Side-chain swaps in a minibinder for a DUF2118 protein

The target is a DUF2118 domain-containing protein from Thermoprotei.

Target sequence: MERELRKGFPYIAVSSRCVEDPDRYGKRYCVEDPGENPVVTAGCSSNCSDCYVEVPYEEAEQLIMGSGVIKCGFIIMWEGSDQCLLVREGVAAHNIEIEGYRVYGIVSEGESVTKGDRIAYIVTGKGEVRTVRSSFAGVVAYAAQKPESKPEKLLLIIIGGENVRRARILGTR

Starting binder sequence: MERANGEEVEVAVLVPDDQPNRLVVRVRLRRKSTGRQRWLPFAEVRGVGFTDEELRELKEMARREIRRLN

Structure prediction before any mutation:
């Protein structure tokens, strides 16, 4: 159910091959993605061929965002939920950077959007409240706001829904 | 206000230029330890575990922000 995907703050694990020293990071997840039914397991045993490692959420942007594609496979997870989204390296992506004096995000990871949907509000330096609408259809795969930046910025990564894989995290505790 | 889990809560009330008769109430959760934040619609805050006491405080914050628009 989509409600479980929205319980808490999202967190992210990326393919360990994308990280120079994965042993320095936190929790690991084993990903088996044979095509139709991906399996994600907490922990990476010695027989896991595709290990992902949790990284700080906002640091993942530089690891996953390519020029029009996802350059590193990743898992989006939510605190308080065993549901996750798996995104493969190489899938097409639309990167939307929204900036303003203040930025108010409307959509979040796991949500579907269609063209014309409201995705954020911005308040300009003159006090105008502008609605930002999506030029793309798809699923929000990653949303990061940088509240310390001036102007404020929100990055959204949107991918086609066919490229988003849903799974439960097995063995989580 | 601050939730028991350490998250800071902010309420924003907006009147979008393209919908001048609409009040939009957004709730920001900010984790103090990391500075991470996310926005929720007001109607969804119970789904992320706001207690009855936290909801009462949030409603009062929203009422104050609406009054400030006058």
């Amino acid at each position: 159910m989509e409600r479980e995907l929205r319980k808490g703050f999202p967190y992210i694990a990326v393919s360990s091959r994308c990280v120079e020293d994965p042993d320095r990071y936190g929790k690991r997840y084993c990903v088996e993605d044979p095509g139709e039914n991906p399996v994600v397991t907490a922990g990476c045993s010695s027989n896991c061929s595709d290990c992902y490692v949790e990284v700080p959420y906002e640091e993942a942007e530089q690891l996953i965002m390519g020029s029009g594609v996802i350059k590193c496979g990743f898992i989006i997870m939510w605190e308080g939920s065993d549901q996750c989204l798996l995104v493969r390296e190489g899938v097409a992506a639309h990167n939307i950077e929204i900036e303003g004096y203040r930025v108010y995000g409307i959509v979040s990871e796991g949500e579907s959007v269609t063209k014309g949907d409201r995705i954020a509000y911005i308040v300009t330096g003159k006090g105008e409240v502008r609605t930002v609408r999506s030029s793309f259809a798809g699923v929000v795969a990653y949303a990061a706001q940088k509240p310390e930046s001036k102007p404020e910025k929100l990055l959204l990564i949107i991918i086609g829904g066919e490229n988003v894989r849903r799974a439960r995290i097995l063995g989580t505790r | 206000m601050e939730r028991a889990n350490g998250e800071e809560v902010e309420v924003a009330v907006l009147v979008p230029d393209d919908q001048p008769n609409r009040l939009v109430v957004r709730v920001r959760l900010r984790r103090k330890s990391t500075g991470r934040q996310r926005w929720l619609p007001f109607a969804e805050v119970r789904g992320v575990g706001f207690t009855d006491e936290e909801l009462r405080e949030l409603k009062e914050m929203a009422r104050r922000e609406i009054r400030r628009l006058n």

All structures and binding effects described here are computed predictions, not measurements.

1. The binder loop swaps D18T and Q19T are predicted to impair binding relative to the starting design, the first reference. T18 keeps a hydrogen bond to target T131 but cannot replace the aspartate's salt bridge with R133, and T19 loses the hydrogen bond to target R118. Short, neutral side chains may serve these arginines poorly. Neither swap is kept.

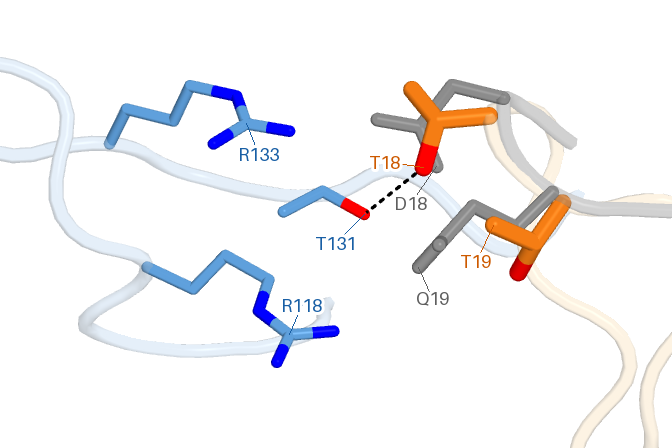
D18T and Q19T, with old side chains in gray, new ones in orange and target R118, T131 and R133 in blue. Only one of the repeated predictions is pictured each time, with dashes for its possible hydrogen bonds; a bond that most other predictions lack is treated as absent in the text.

2. With R38K in strand 4 and E44D in helix 1, the modelled interface improves. K38 retains the hydrogen bond to the target's K7 backbone and adds bonds to the G8 backbone and S108. Where E44 has no lasting contact, D44 forms a salt bridge with target K7, despite the like charge of nearby E111. Either gain could explain the result, and both swaps enter the reference.

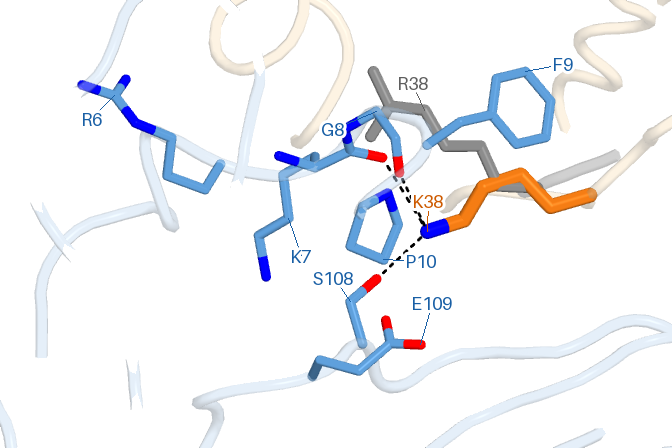
R38K beside target K7, G8, F9 and S108.

3. Combining L14Y in the loop with R36I in strand 4 is computed to be highly unfavorable. In the reference, L14 nestles against target Y104, Y121 and V129, while R36 touches target F9 and Y57, bonds to the P10 backbone and pairs with E58. The variant cannot be placed reliably on the target, so its contacts are unknown. It is dropped.

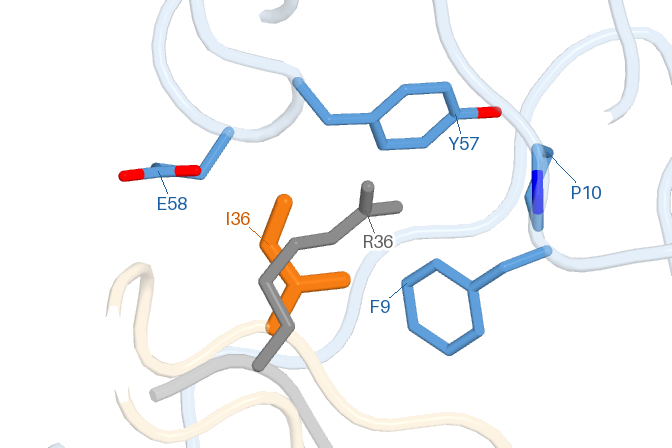
R36I with target F9, P10, Y57 and E58.

4. The loop swap V15I and the helix swap D44Y are predicted to destabilize the complex greatly. Either residue at 15 only grazes target V129. Y44 rests on target L5 and gives up the salt bridge with K7, while binder K38 loses its bond to target S108. These losses may outweigh new loop contacts with target R118 and T131. The reference stands.

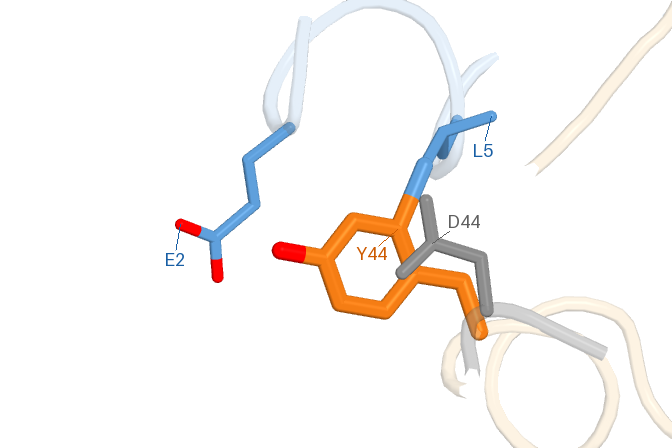
D44Y near target E2 and L5, with the old binder overlaid on the new pose.

5. Swapping in A12S on strand 2 and Q19E in the loop leaves predicted binding about the same. Serine lies against target Y104 as alanine does, and E19 turns a hydrogen bond with target R118 into a salt bridge. The partners are unchanged, which may be why little changes overall. Neither swap is adopted.

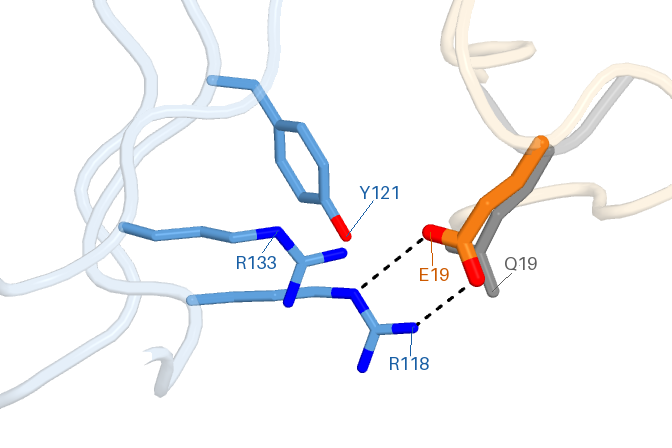
Q19E with target R118, Y121 and R133.

6. W39F in strand 4 and V48Y in the helix are computed to be roughly neutral. F39 preserves the aromatic contact with target Y104 and also meets G105 and Q145. Y48 merely brushes target K7, G8 and their neighbors, where valine sits snugly. Gains and losses may cancel, and the reference is retained.

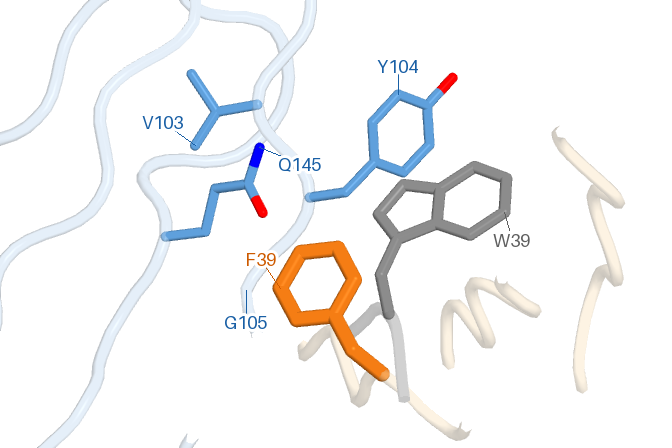
W39F among target V103, Y104, G105 and Q145.

7. With E7L in strand 2 and D18Q in the loop, the modelled interface deteriorates sharply. Leucine still lies against target F9, but Q18 holds neither the hydrogen bond to target T131 nor the salt bridge with R133. The binder also shifts, and its L14 leaves target V129. A loosened loop is a plausible cause, though neither swap is tested alone. Both are discarded.

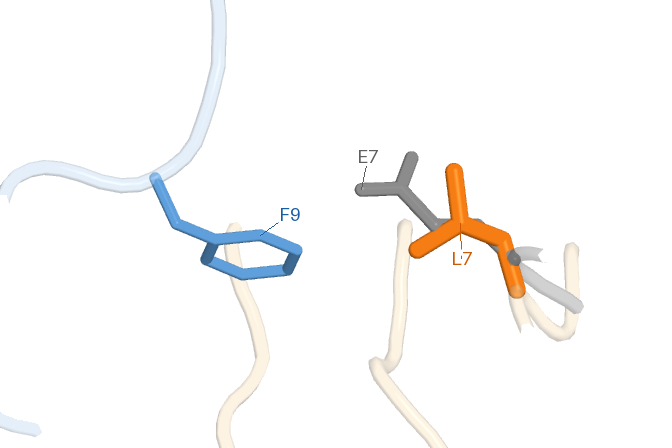
E7L next to target F9.

8. D17E in the loop and G47A in the helix make little difference to predicted binding. E17 keeps the backbone-to-backbone bond with target V129 but loses the aspartate's other contacts there and brings its charge near target E128. A47 settles against target E4 and K7, in a stretch that glycine hardly reaches. A loop penalty may offset a helix gain, and the pair is set aside.

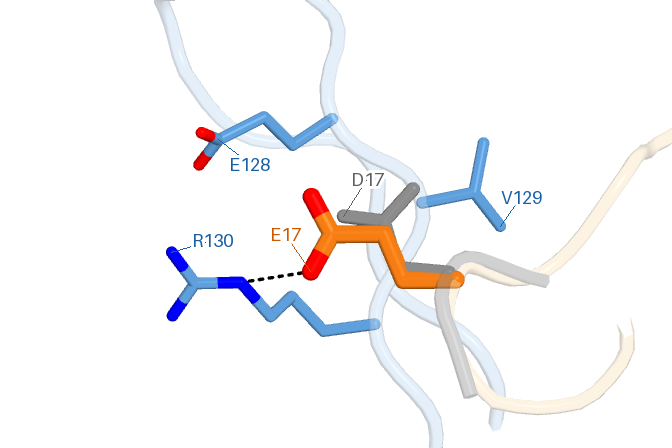
D17E alongside target E128, V129 and R130.

9. Pairing G47A with R31V in strand 3 is predicted to stabilize the complex. V31 stays against target F9 while giving up the arginine's salt bridge with E79, and the methyl group of A47 meets target K7. Elsewhere, binder E10 and D18 gain salt bridges with target R102 and R118, respectively, although some other contacts lapse. The benefit may therefore be partly indirect. This variant becomes the reference.

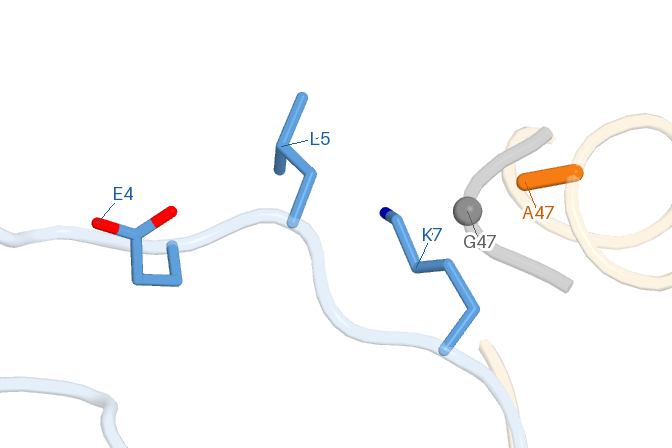
G47A with target E4, L5 and K7.

10. E7Q in strand 2 and V31A in strand 3 are computed to be unfavorable. Binder position 7 only skims target F9 before and after, but shortening V31 removes most of its contact with that ring. The salt bridges gained in step 9 also disappear, while binder K38 gains one with target E109. Alanine may be too small to cover F9, and the reference keeps E7 and V31.

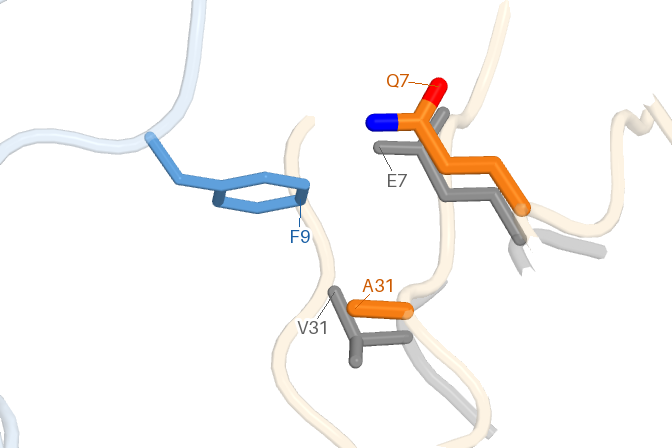
V31A and E7Q around target F9.

11. The strand 4 swaps R36G and K38T are predicted to impair binding severely. In the reference, both long side chains lie against target F9 and donate hydrogen bonds to the surrounding backbone, at K7, G8 and P10. The variant has no dependable modelled placement, so losing that grip is only a possible explanation. Neither swap is carried forward.

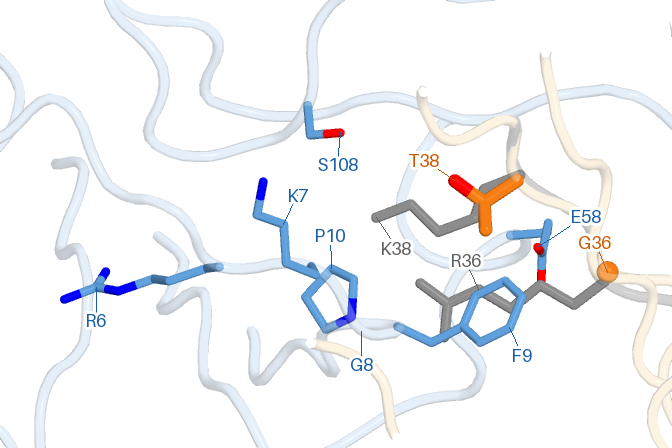
K38T and R36G, overlaid on the earlier design's pose, with target K7, G8, F9, P10 and E58.

12. In the loop, P16L and Q19E are computed to be strongly unfavorable. Reference P16 sits against target Y121 and V129, and Q19 bonds to target R118. Where the variant docks is uncertain. Since Q19E is tolerated in step 5, suspicion falls on losing proline, whose ring may hold the loop in shape. The reference is unchanged.

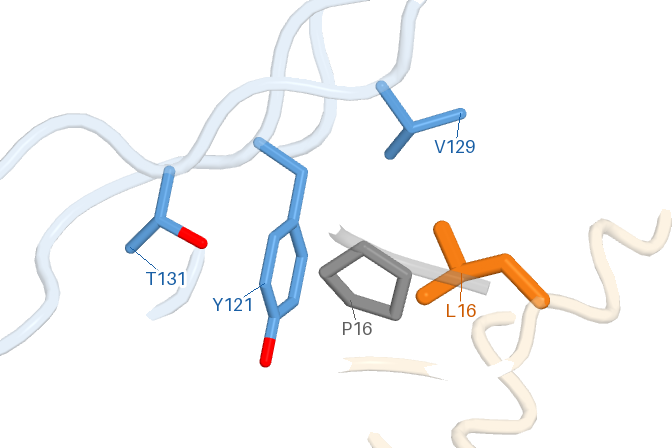
P16L, overlaid on the earlier design's pose, with target Y121, V129 and T131.

13. With R26P in strand 3 and V48A in the helix, the modelled interface improves. R26 bonds to the target's G105 backbone and touches I106, whereas P26 lays its ring against target Y104, a pairing often favorable for proline and aromatic residues. A48 maintains contact with target K7 using less bulk, and binder D17 regains a hydrogen bond to the target's V129 backbone. The contributions cannot be separated, and both swaps join the reference.

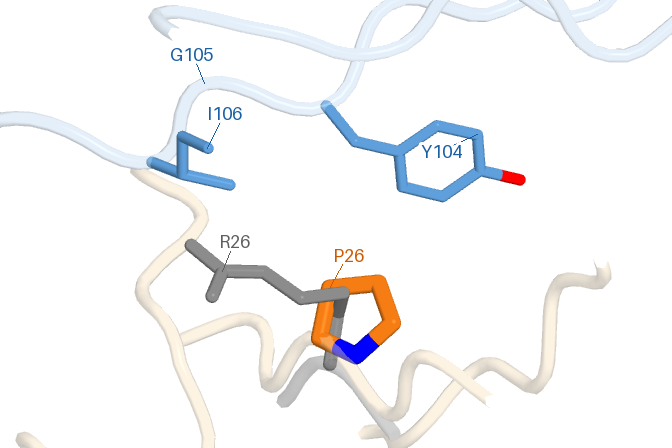
R26P beside target Y104, G105 and I106.

14. V31R and A47G, which undo step 9, leave the modelled interface about as good as before. Arginine covers target F9 as valine does, and G47 keeps a backbone hydrogen bond with target K7 while adding one with R6. The contacts do not clearly explain why the earlier advantage fades in this background. V31 and A47 stay.

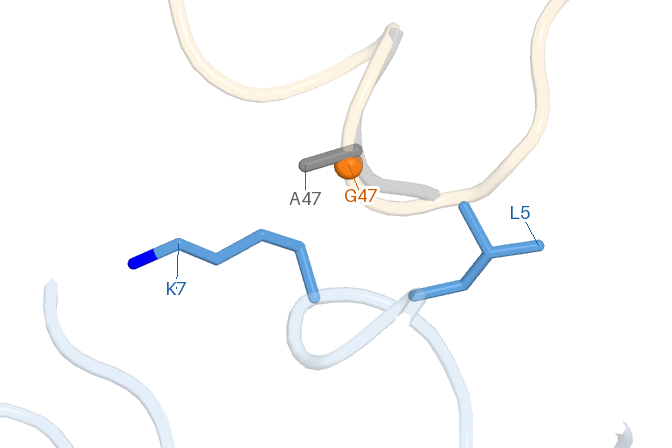
A47G near target L5 and K7.

15. R36Q in strand 4 and A47V in the helix are predicted to destabilize the complex. Q36 retains target F9 but loses P10, Y57 and E58. V47 touches target R6 and K7 without alanine's backbone bond, and binder K38 loses its bonds to the target's K7 and G8 backbone. The branched valine may disturb this close approach, though the step cannot apportion blame. Both swaps are dropped.

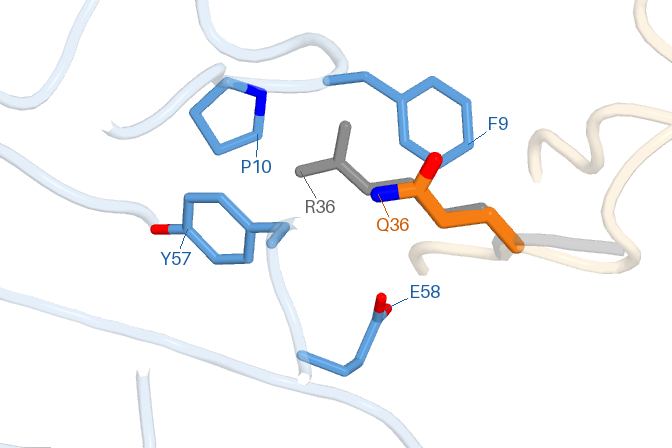
R36Q with target F9, P10, Y57 and E58.

16. R22K in the loop and R36G in strand 4 are computed to have little net effect. K22 has no persistent contact, removing a like-charge approach to target R118, and binder D18 regains its salt bridge with target R133. G36 forfeits nearly all the arginine's contacts. Either the loop compensates or R36 matters less than its contacts suggest, which would point toward K38T and A47V in steps 11 and 15. The reference holds.

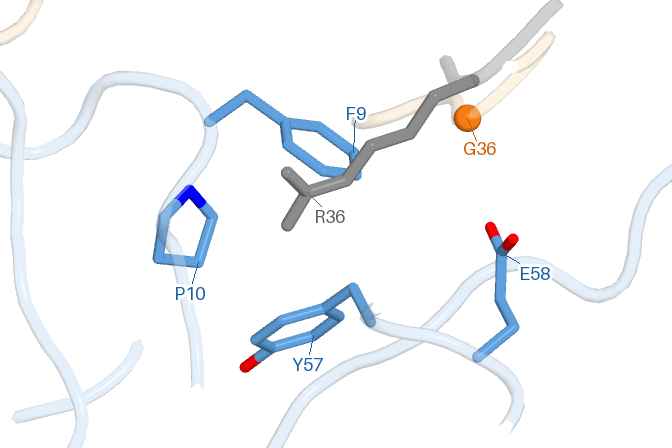
R36G with target F9, P10, Y57 and E58.

17. After K38H in strand 4 and A47W in the helix, the modelled interface deteriorates greatly. H38 still touches target F9 but makes none of lysine's hydrogen bonds to K7, G8 and S108. W47 keeps its backbone bond, yet binder positions 44, 47 and 48 all stop resting against target K7. Histidine's shorter reach and tryptophan's bulk could each contribute, and neither is kept.

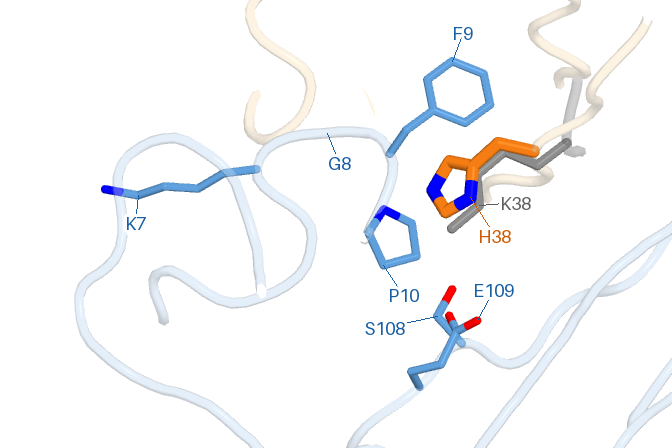
K38H among target K7, G8, F9 and S108.

The best design is the reference from step 13. It carries R26P, R31V, R38K, E44D, G47A and V48A, and is predicted to bind far better than the start, with a confidently modelled interface.

Final binder sequence: MERANGEEVEVAVLVPDDQPNRLVVPVRLRVKSTGRQKWLPFADVRAAGFTDEELRELKEMARREIRRLN

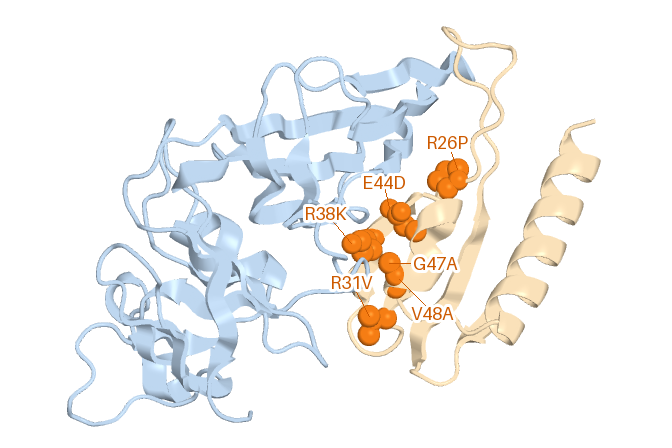
The final complex, with the target in pale blue, the binder in pale orange and side chains that differ from the start as orange spheres.

The predictions favor a binder that covers the target's aromatic residues and hydrogen-bonds to the backbone nearby, although paired swaps make each positional preference an inference. Around target K7, G8 and F9, they favor a long hydrogen-bond donor such as lysine at binder position 38, aspartate at 44, alanine or glycine at 47, and enough side chain at 31 to reach F9. Alanine suffices at 48.

On target Y104, Y121 and V129, the favored cover is nonpolar: binder L14, P16, P26 and an aromatic ring at 39. Binder D17 and D18 add hydrogen bonds to target V129 and T131, respectively. The predictions argue against short side chains at binder position 38, branching or bulk at 47, tyrosine at 14 or 44, and replacing P16 or D18.